# Nanobody contacts with ferrous iron transport protein A

The binder covered a patch of *Anaerostipes* ferrous iron transport protein A comprising a loop with two adjacent phenylalanines, the neighbouring β-strands and part of a helix, with arginines flanking the nonpolar surface.

Target sequence: MCIKIRLSEMEPDSQGRISEIIMEEKKERRLLDLGFTEGTKITCIGESFFGSPKAYRIRGAVIALRTSDAGKIYVEMEEKE

Starting nanobody (VHH): QVQLQESGGGLVQAGGSLRLSCAASGSNIRIETAGWYRQAPGKQRELVAAIDPDDDTKYANSVKGRFTISRDNAANTVYLQMNSLKPEDTAVYYCNVYIIIDDIIYPPYWGQGTQVTVSS

Predicted complex (target, then binder):
Amino acid sequence: MCIKIRLSEMEPDSQGRISEIIMEEKKERRLLDLGFTEGTKITCIGESFFGSPKAYRIRGAVIALRTSDAGKIYVEMEEKE
Amino acid sequence: QVQLQESGGGLVQAGGSLRLSCAASGSNIRIETAGWYRQAPGKQRELVAAIDPDDDTKYANSVKGRFTISRDNAANTVYLQMNSLKPEDTAVYYCNVYIIIDDIIYPPYWGQGTQVTVSS
Repeated sequence: MCIKIRLSEMEPDSQGRISEIIMEEKKERRLLDLGFTEGTKITCIGESFFGSPKAYRIRGAVIALRTSDAGKIYVEMEEKE
Repeated sequence: QVQLQESGGGLVQAGGSLRLSCAASGSNIRIETAGWYRQAPGKQRELVAAIDPDDDTKYANSVKGRFTISRDNAANTVYLQMNSLKPEDTAVYYCNVYIIIDDIIYPPYWGQGTQVTVSS
């Protein structure tokens, strides 16, 4: 079963696929250029001690996003128990 | 290319003070979120203090009231003022910083570590 959550809600070491970006055009364009396209795998690999920013691996690169930005990106994940 | 230079460690008597510095250098860089960790022999690395871009701070319970983290954004430098030092503060101290390069936040960089030794 697939669930849709905000990227900011991903647990470390979990993986999902980009589903939707709801941001202003300029920020959305930058994310698209970094490979945040629908269906692309993204993995949460860590976070700062404040919980923001969080680090992600996408298309072989690692970048960090503040939770305010990551909270505007949606991912589909398989629900596991 | 980002480089971190840690300084300010050394040997000090119990009750004394030290100020650690962690300076980031590189082209078009700024510090986003930063902190100090420490690791004593045989122990896991632990958070000591952290500071975010809004100057909100976080401290380990063992150092509250004695240590103060601060930052100088113009110098891209993070500081840890360590007062009322105790022998149990003896450890290697590492800075850990999220760096912004051309408006992109990169995974955190670690300093090389600086030894702090507090004698009784």

All structures and outcomes described here were computed, and none was measured. Numbering is sequential along each chain, not by an antibody scheme, and residues belong to the binder unless assigned to the target. Each candidate was made from and compared with the template, the best design up to that point.

## The target strand and adjoining loop

The first candidate carried D52N+I105M. Asp52 in CDR2 had rested on target Phe50, while Ile105 in CDR3 had touched target Pro53, Ala64 and Arg66, hydrogen-bonding backbone to backbone with that alanine. The modelled interaction became much stronger, and this candidate became the template. Asn52 kept its contact, Met105 kept the hydrogen bond and traded target Arg66 for Leu65, and Thr33 reached target Pro53. Either removing a charge beside an aromatic ring or adding a flexible nonpolar side chain may have helped.

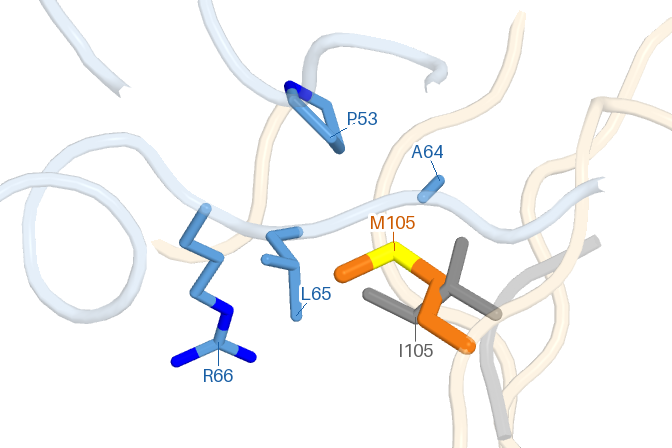
I105M, with the old side chain gray, the new one orange and target Pro53, Ala64, Leu65 and Arg66 blue. Throughout, dashed lines are the polar contacts of just the one model drawn; only those that persist from model to model count as bonds in the text.

D103G+M105V replaced Asp103, which formed salt bridges with target Lys26 and Arg30, and the methionine over target Pro53, Ala64 and Leu65. Predicted binding was far worse, and no reliable pose emerged. Lost charge pairing, a looser loop or the shorter valine could each have contributed.

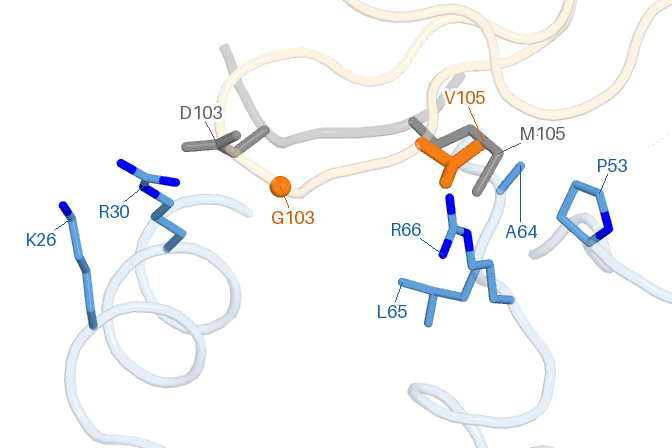
D103G+M105V with target Lys26, Arg30, Pro53 and Ala64 to Arg66.

N52M+Y98F altered Asn52, on target Phe50, and Tyr98, which lay against target Ser48, Pro53 and Ala64 and hydrogen-bonded to the serine's backbone. The pair was predicted to destabilize the complex greatly. The binder could not be placed with confidence; phenylalanine's missing hydroxyl was one plausible cause, although Met52 could not be excluded.

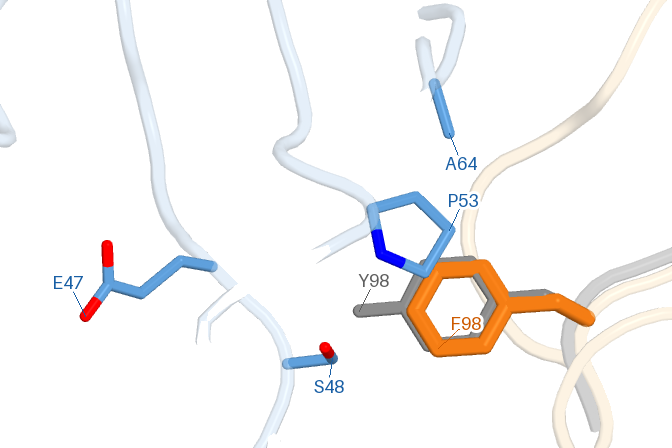
Y98F with target Glu47, Ser48, Pro53 and Ala64.

In D102K+P107V, the outgoing Asp102 had grazed target Arg30, and Pro107 had sat on target Val62 and Ile63. The modelled interaction weakened. Lys102 only brushed target Arg30 and Leu34, and Val107 made slight contact with target Val62. A positive charge near arginine and the loss of proline's rigid fit were both possible costs.

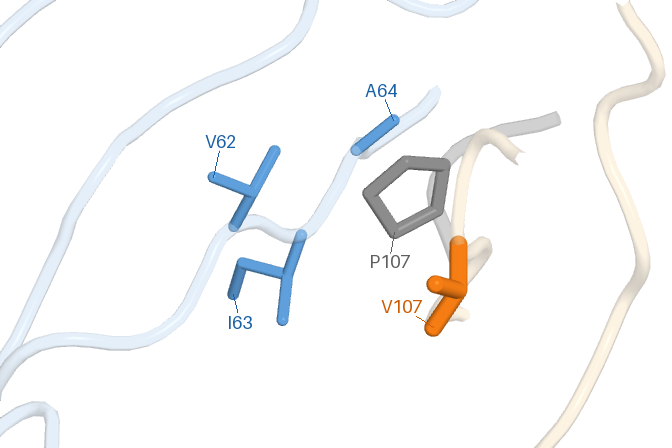
P107V with target Val62, Ile63 and Ala64.

Y98W+P108G exchanged the tyrosine on target Ser48, Pro53 and Ala64, along with a proline lacking any steady contact. This candidate was predicted to bind better and became the template. Trp98 gave up the hydrogen bond but additionally covered target Glu47, Lys54 and Ala55. Thr33 left target Phe50 and Pro53 and, with Tyr37 and Ala50, gained target Phe49. The broad indole probably filled the surface better, though flexibility at Gly108 may also have mattered.

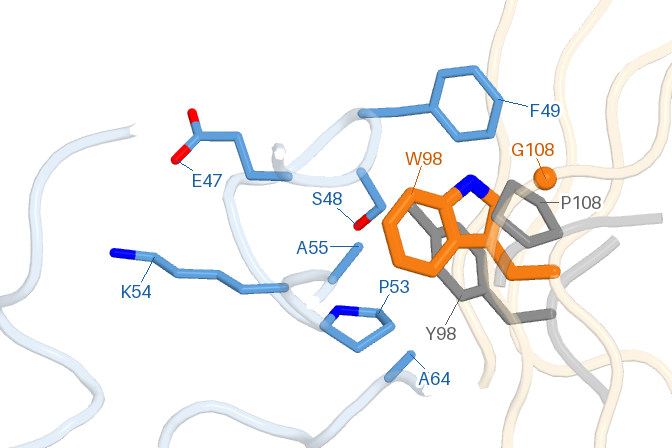
Y98W+P108G with target Glu47 to Phe49, Pro53 to Ala55, and Ala64.

## Around the target's paired phenylalanines

E32W+I51L replaced Glu32 in CDR1, which touched target Pro53 and paired with target Arg66, and Ile51, marginally in contact with target Phe50. A much weaker modelled interaction followed. Trp32 lay against both of the glutamate's partners, and Leu51 remained peripheral. Loss of the salt bridge was a likely contributor.

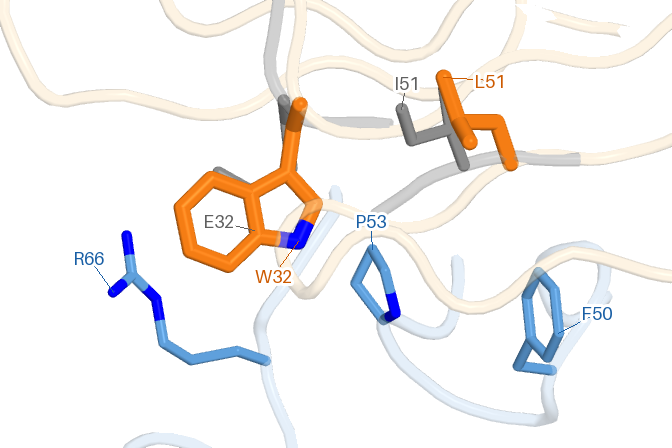
E32W+I51L with target Phe50, Pro53 and Arg66.

I51N+D102P changed the same isoleucine and Asp102, whose backbone now hydrogen-bonded to target Arg30. The candidate was predicted to bind far worse. Asn51 still grazed target Phe50, Pro102 had no stable contact, and Lys58 and Asn96 lost their interactions with target Phe49. Proline may have distorted CDR3, or polar asparagine may have unsettled the packing beneath CDR2.

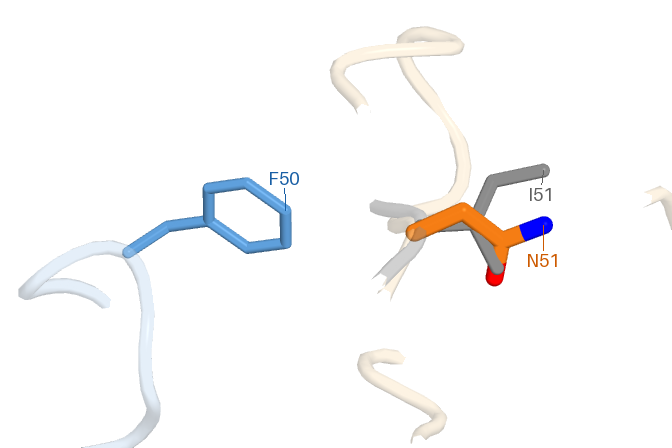
I51N with target Phe50.

I51L+Y106F involved two lightly engaged residues, Ile51 near target Phe50 and Tyr106 near target Val62 to Ala64. The changes were predicted to destabilize the complex. Both replacements kept those faint contacts, offering no direct explanation, but Tyr37 and Asn96 came away from target Phe49, suggesting an indirect effect.

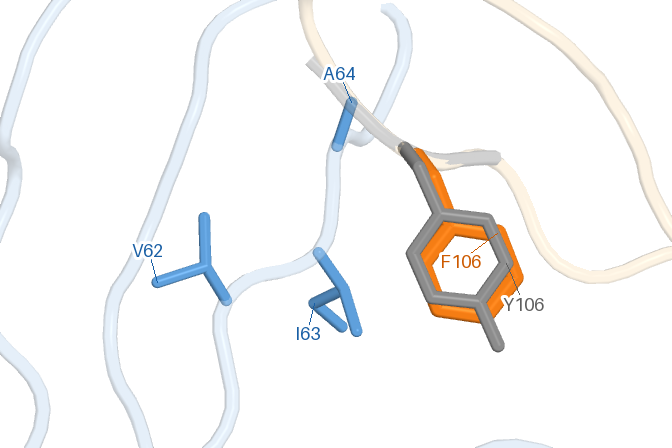
Y106F with target Val62, Ile63 and Ala64.

A34L+N96E altered two neighbours of target Phe49, which Ala34 skimmed and Asn96 pressed against. Predicted binding declined. Neither new residue held a target contact, and Thr33 and Tyr37 also left the ring. Added bulk or charge probably disrupted the pocket around it.

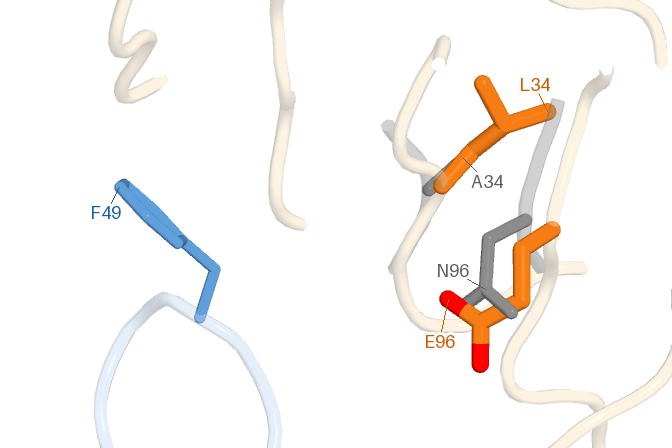
A34L+N96E with target Phe49.

A34P+D102E changed the alanine near target Phe49 and the aspartate bonded through its backbone to target Arg30. The modelled interaction weakened sharply. Glu102 retained that bond and Asp103 gained a salt bridge to the same arginine, but Pro34 made no steady contact, and Thr33, Tyr37 and Ala50 lost target Phe49. Proline may have deformed the strand supporting that pocket.

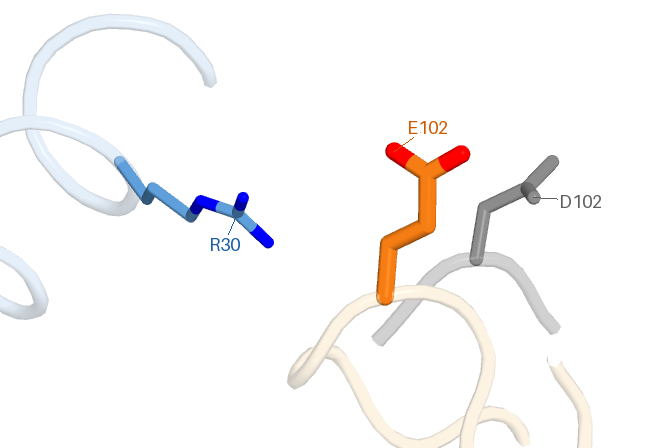
D102E with target Arg30.

For T33E+Y106T, the original residues were Thr33, against target Phe49, and Tyr106, at the fringe of target Val62 to Ala64. Considerable destabilization was predicted. Glu33 touched target Ser48 and Phe50 and hydrogen-bonded to the serine and the target Phe49 backbone, while Thr106 only grazed target Ala64. Lys58 lost its bond to that backbone, and Tyr37 and Asn96 lost the ring, so the new polar contacts may have displaced more useful ones.

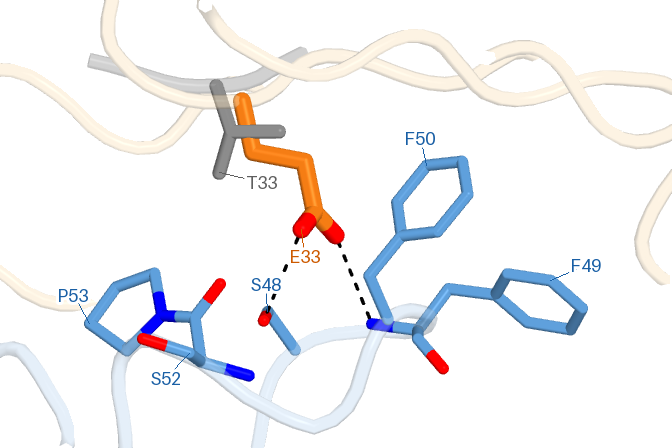
T33E with target Ser48, Phe49, Phe50, Ser52 and Pro53.

T33S+W98Y shortened the threonine on target Phe49 and replaced the tryptophan spanning target Glu47, Ser48, Pro53 to Ala55, and Ala64. Binding was predicted to be much worse. Ser33 kept its contact, whereas Tyr98 regained the bond to the target Ser48 backbone but lost target Glu47, Lys54 and Ala55. This suggested that coverage mattered more than the hydrogen bond, although neither change was isolated.

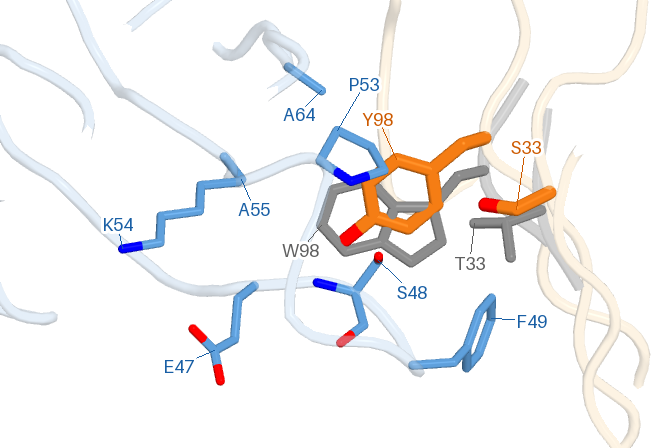
T33S+W98Y with target Glu47 to Phe49, Pro53 to Ala55, and Ala64.

## The target helix and the charged rim

E32D+I104L changed Glu32, engaged with target Pro53 and Arg66, and Ile104, which lightly touched target Arg30, Leu34 and Ile63. The result was a weaker modelled interaction. Leu104 settled against the target helix, while Asp32 kept the salt bridge but lost the proline. Thr33, Tyr37 and Ala50 left target Phe49, perhaps because the shorter acid shifted the binder.

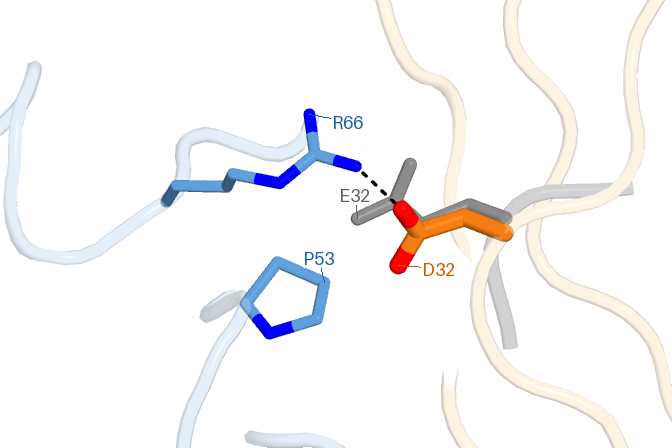
E32D with target Pro53 and Arg66.

D56S+I104M replaced Asp56, at the edge of target Phe50, and the same isoleucine. This candidate was predicted to bind worse. Ser56 stayed peripheral, Met104 lay on target Arg30 and Leu34, and Asn96 lost target Phe49. The contacts gave no clear cause, but closer helix packing again came without a net gain.

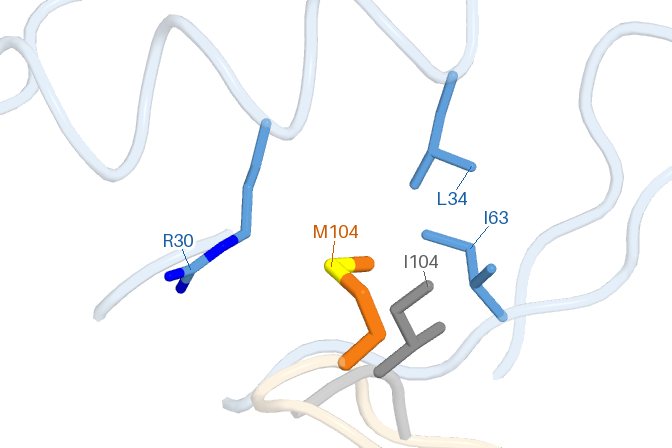
I104M with target Arg30, Leu34 and Ile63.

I104L+Y106G altered the residues flanking Met105, which between them skimmed the target helix and target Val62 to Ala64. The modelled interaction became far weaker, leaving no dependable pose. Glycine may have loosened the CDR3 segment that paired with the target strand.

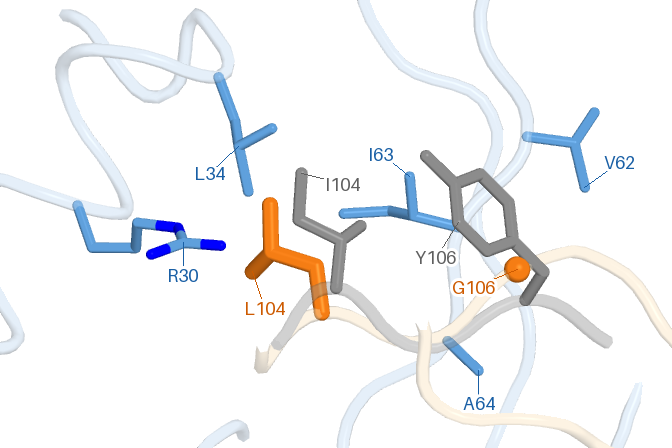
I104L+Y106G laid onto the template's pose, with target Arg30, Leu34 and Val62 to Ala64.

K58E+M105V changed Lys58, which bonded to the target Phe49 backbone and lay along target Phe50, and Met105, by then on target Pro53, Ala64 and Arg66. The changes were predicted to destabilize the complex markedly. Glu58 touched both phenylalanines without the hydrogen bond, Val105 kept its backbone pairing but lost target Arg66, and Thr33, Tyr37 and Asn96 left target Phe49. Losing lysine's hydrogen-bond donor, methionine's reach or both could explain the result.

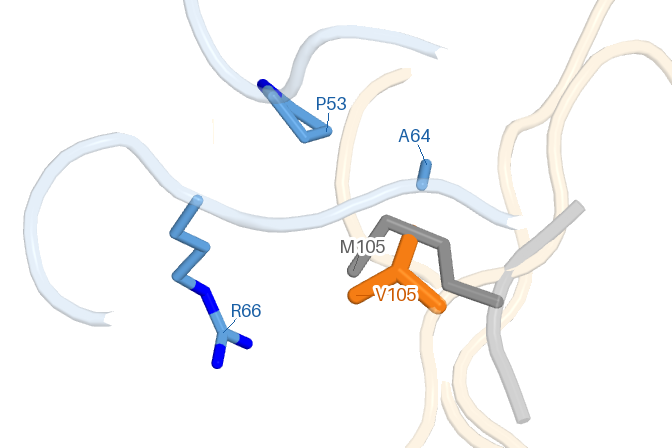
M105V with target Pro53, Ala64 and Arg66.

## The interface as a whole

The best design carried D52N+Y98W+I105M+P108G. It was predicted to bind far better than the starting nanobody, with moderate confidence in the modelled interface.

Final sequence: QVQLQESGGGLVQAGGSLRLSCAASGSNIRIETAGWYRQAPGKQRELVAAINPDDDTKYANSVKGRFTISRDNAANTVYLQMNSLKPEDTAVYYCNVWIIIDDIMYPGYWGQGTQVTVSS

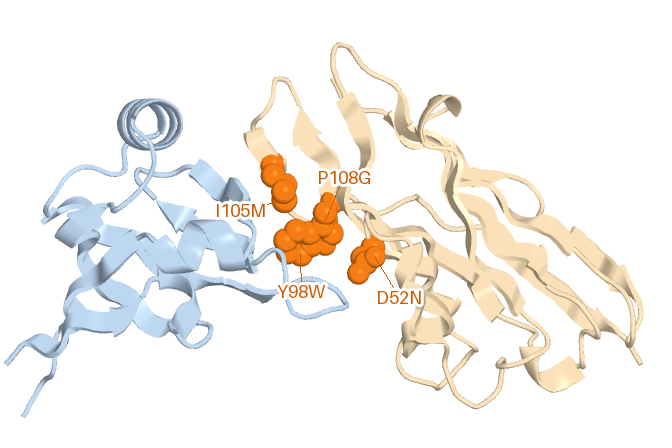
The final complex, with the target pale blue, the binder pale orange and the changed side chains as orange spheres.

The predictions favoured enclosing target Phe49 with Thr33, Tyr37, Leu47, Ala50 and Asn96, with a small residue at 34 alongside. Target Phe50 was best accommodated by Ala50, neutral Asn52 and Lys58, which also hydrogen-bonded to the loop backbone. Across the target strands, the preferred combination was a broad aromatic at 98, a long nonpolar side chain at 105 with its backbone paired to target Ala64, and proline at 107. Glutamate at 32 reached both target Pro53 and Arg66, although the binder's own Arg30 remained a nearby like charge.

Because changes came in pairs, individual preferences remained inferences. The predictions argued against new acids at 33, 58 or 96, valine at 105, proline at 34 or 102, and glycine at 103 or 106. Light contact did not imply freedom to change, since every candidate altering Ile51, Ile104 or Tyr106 was predicted to bind worse.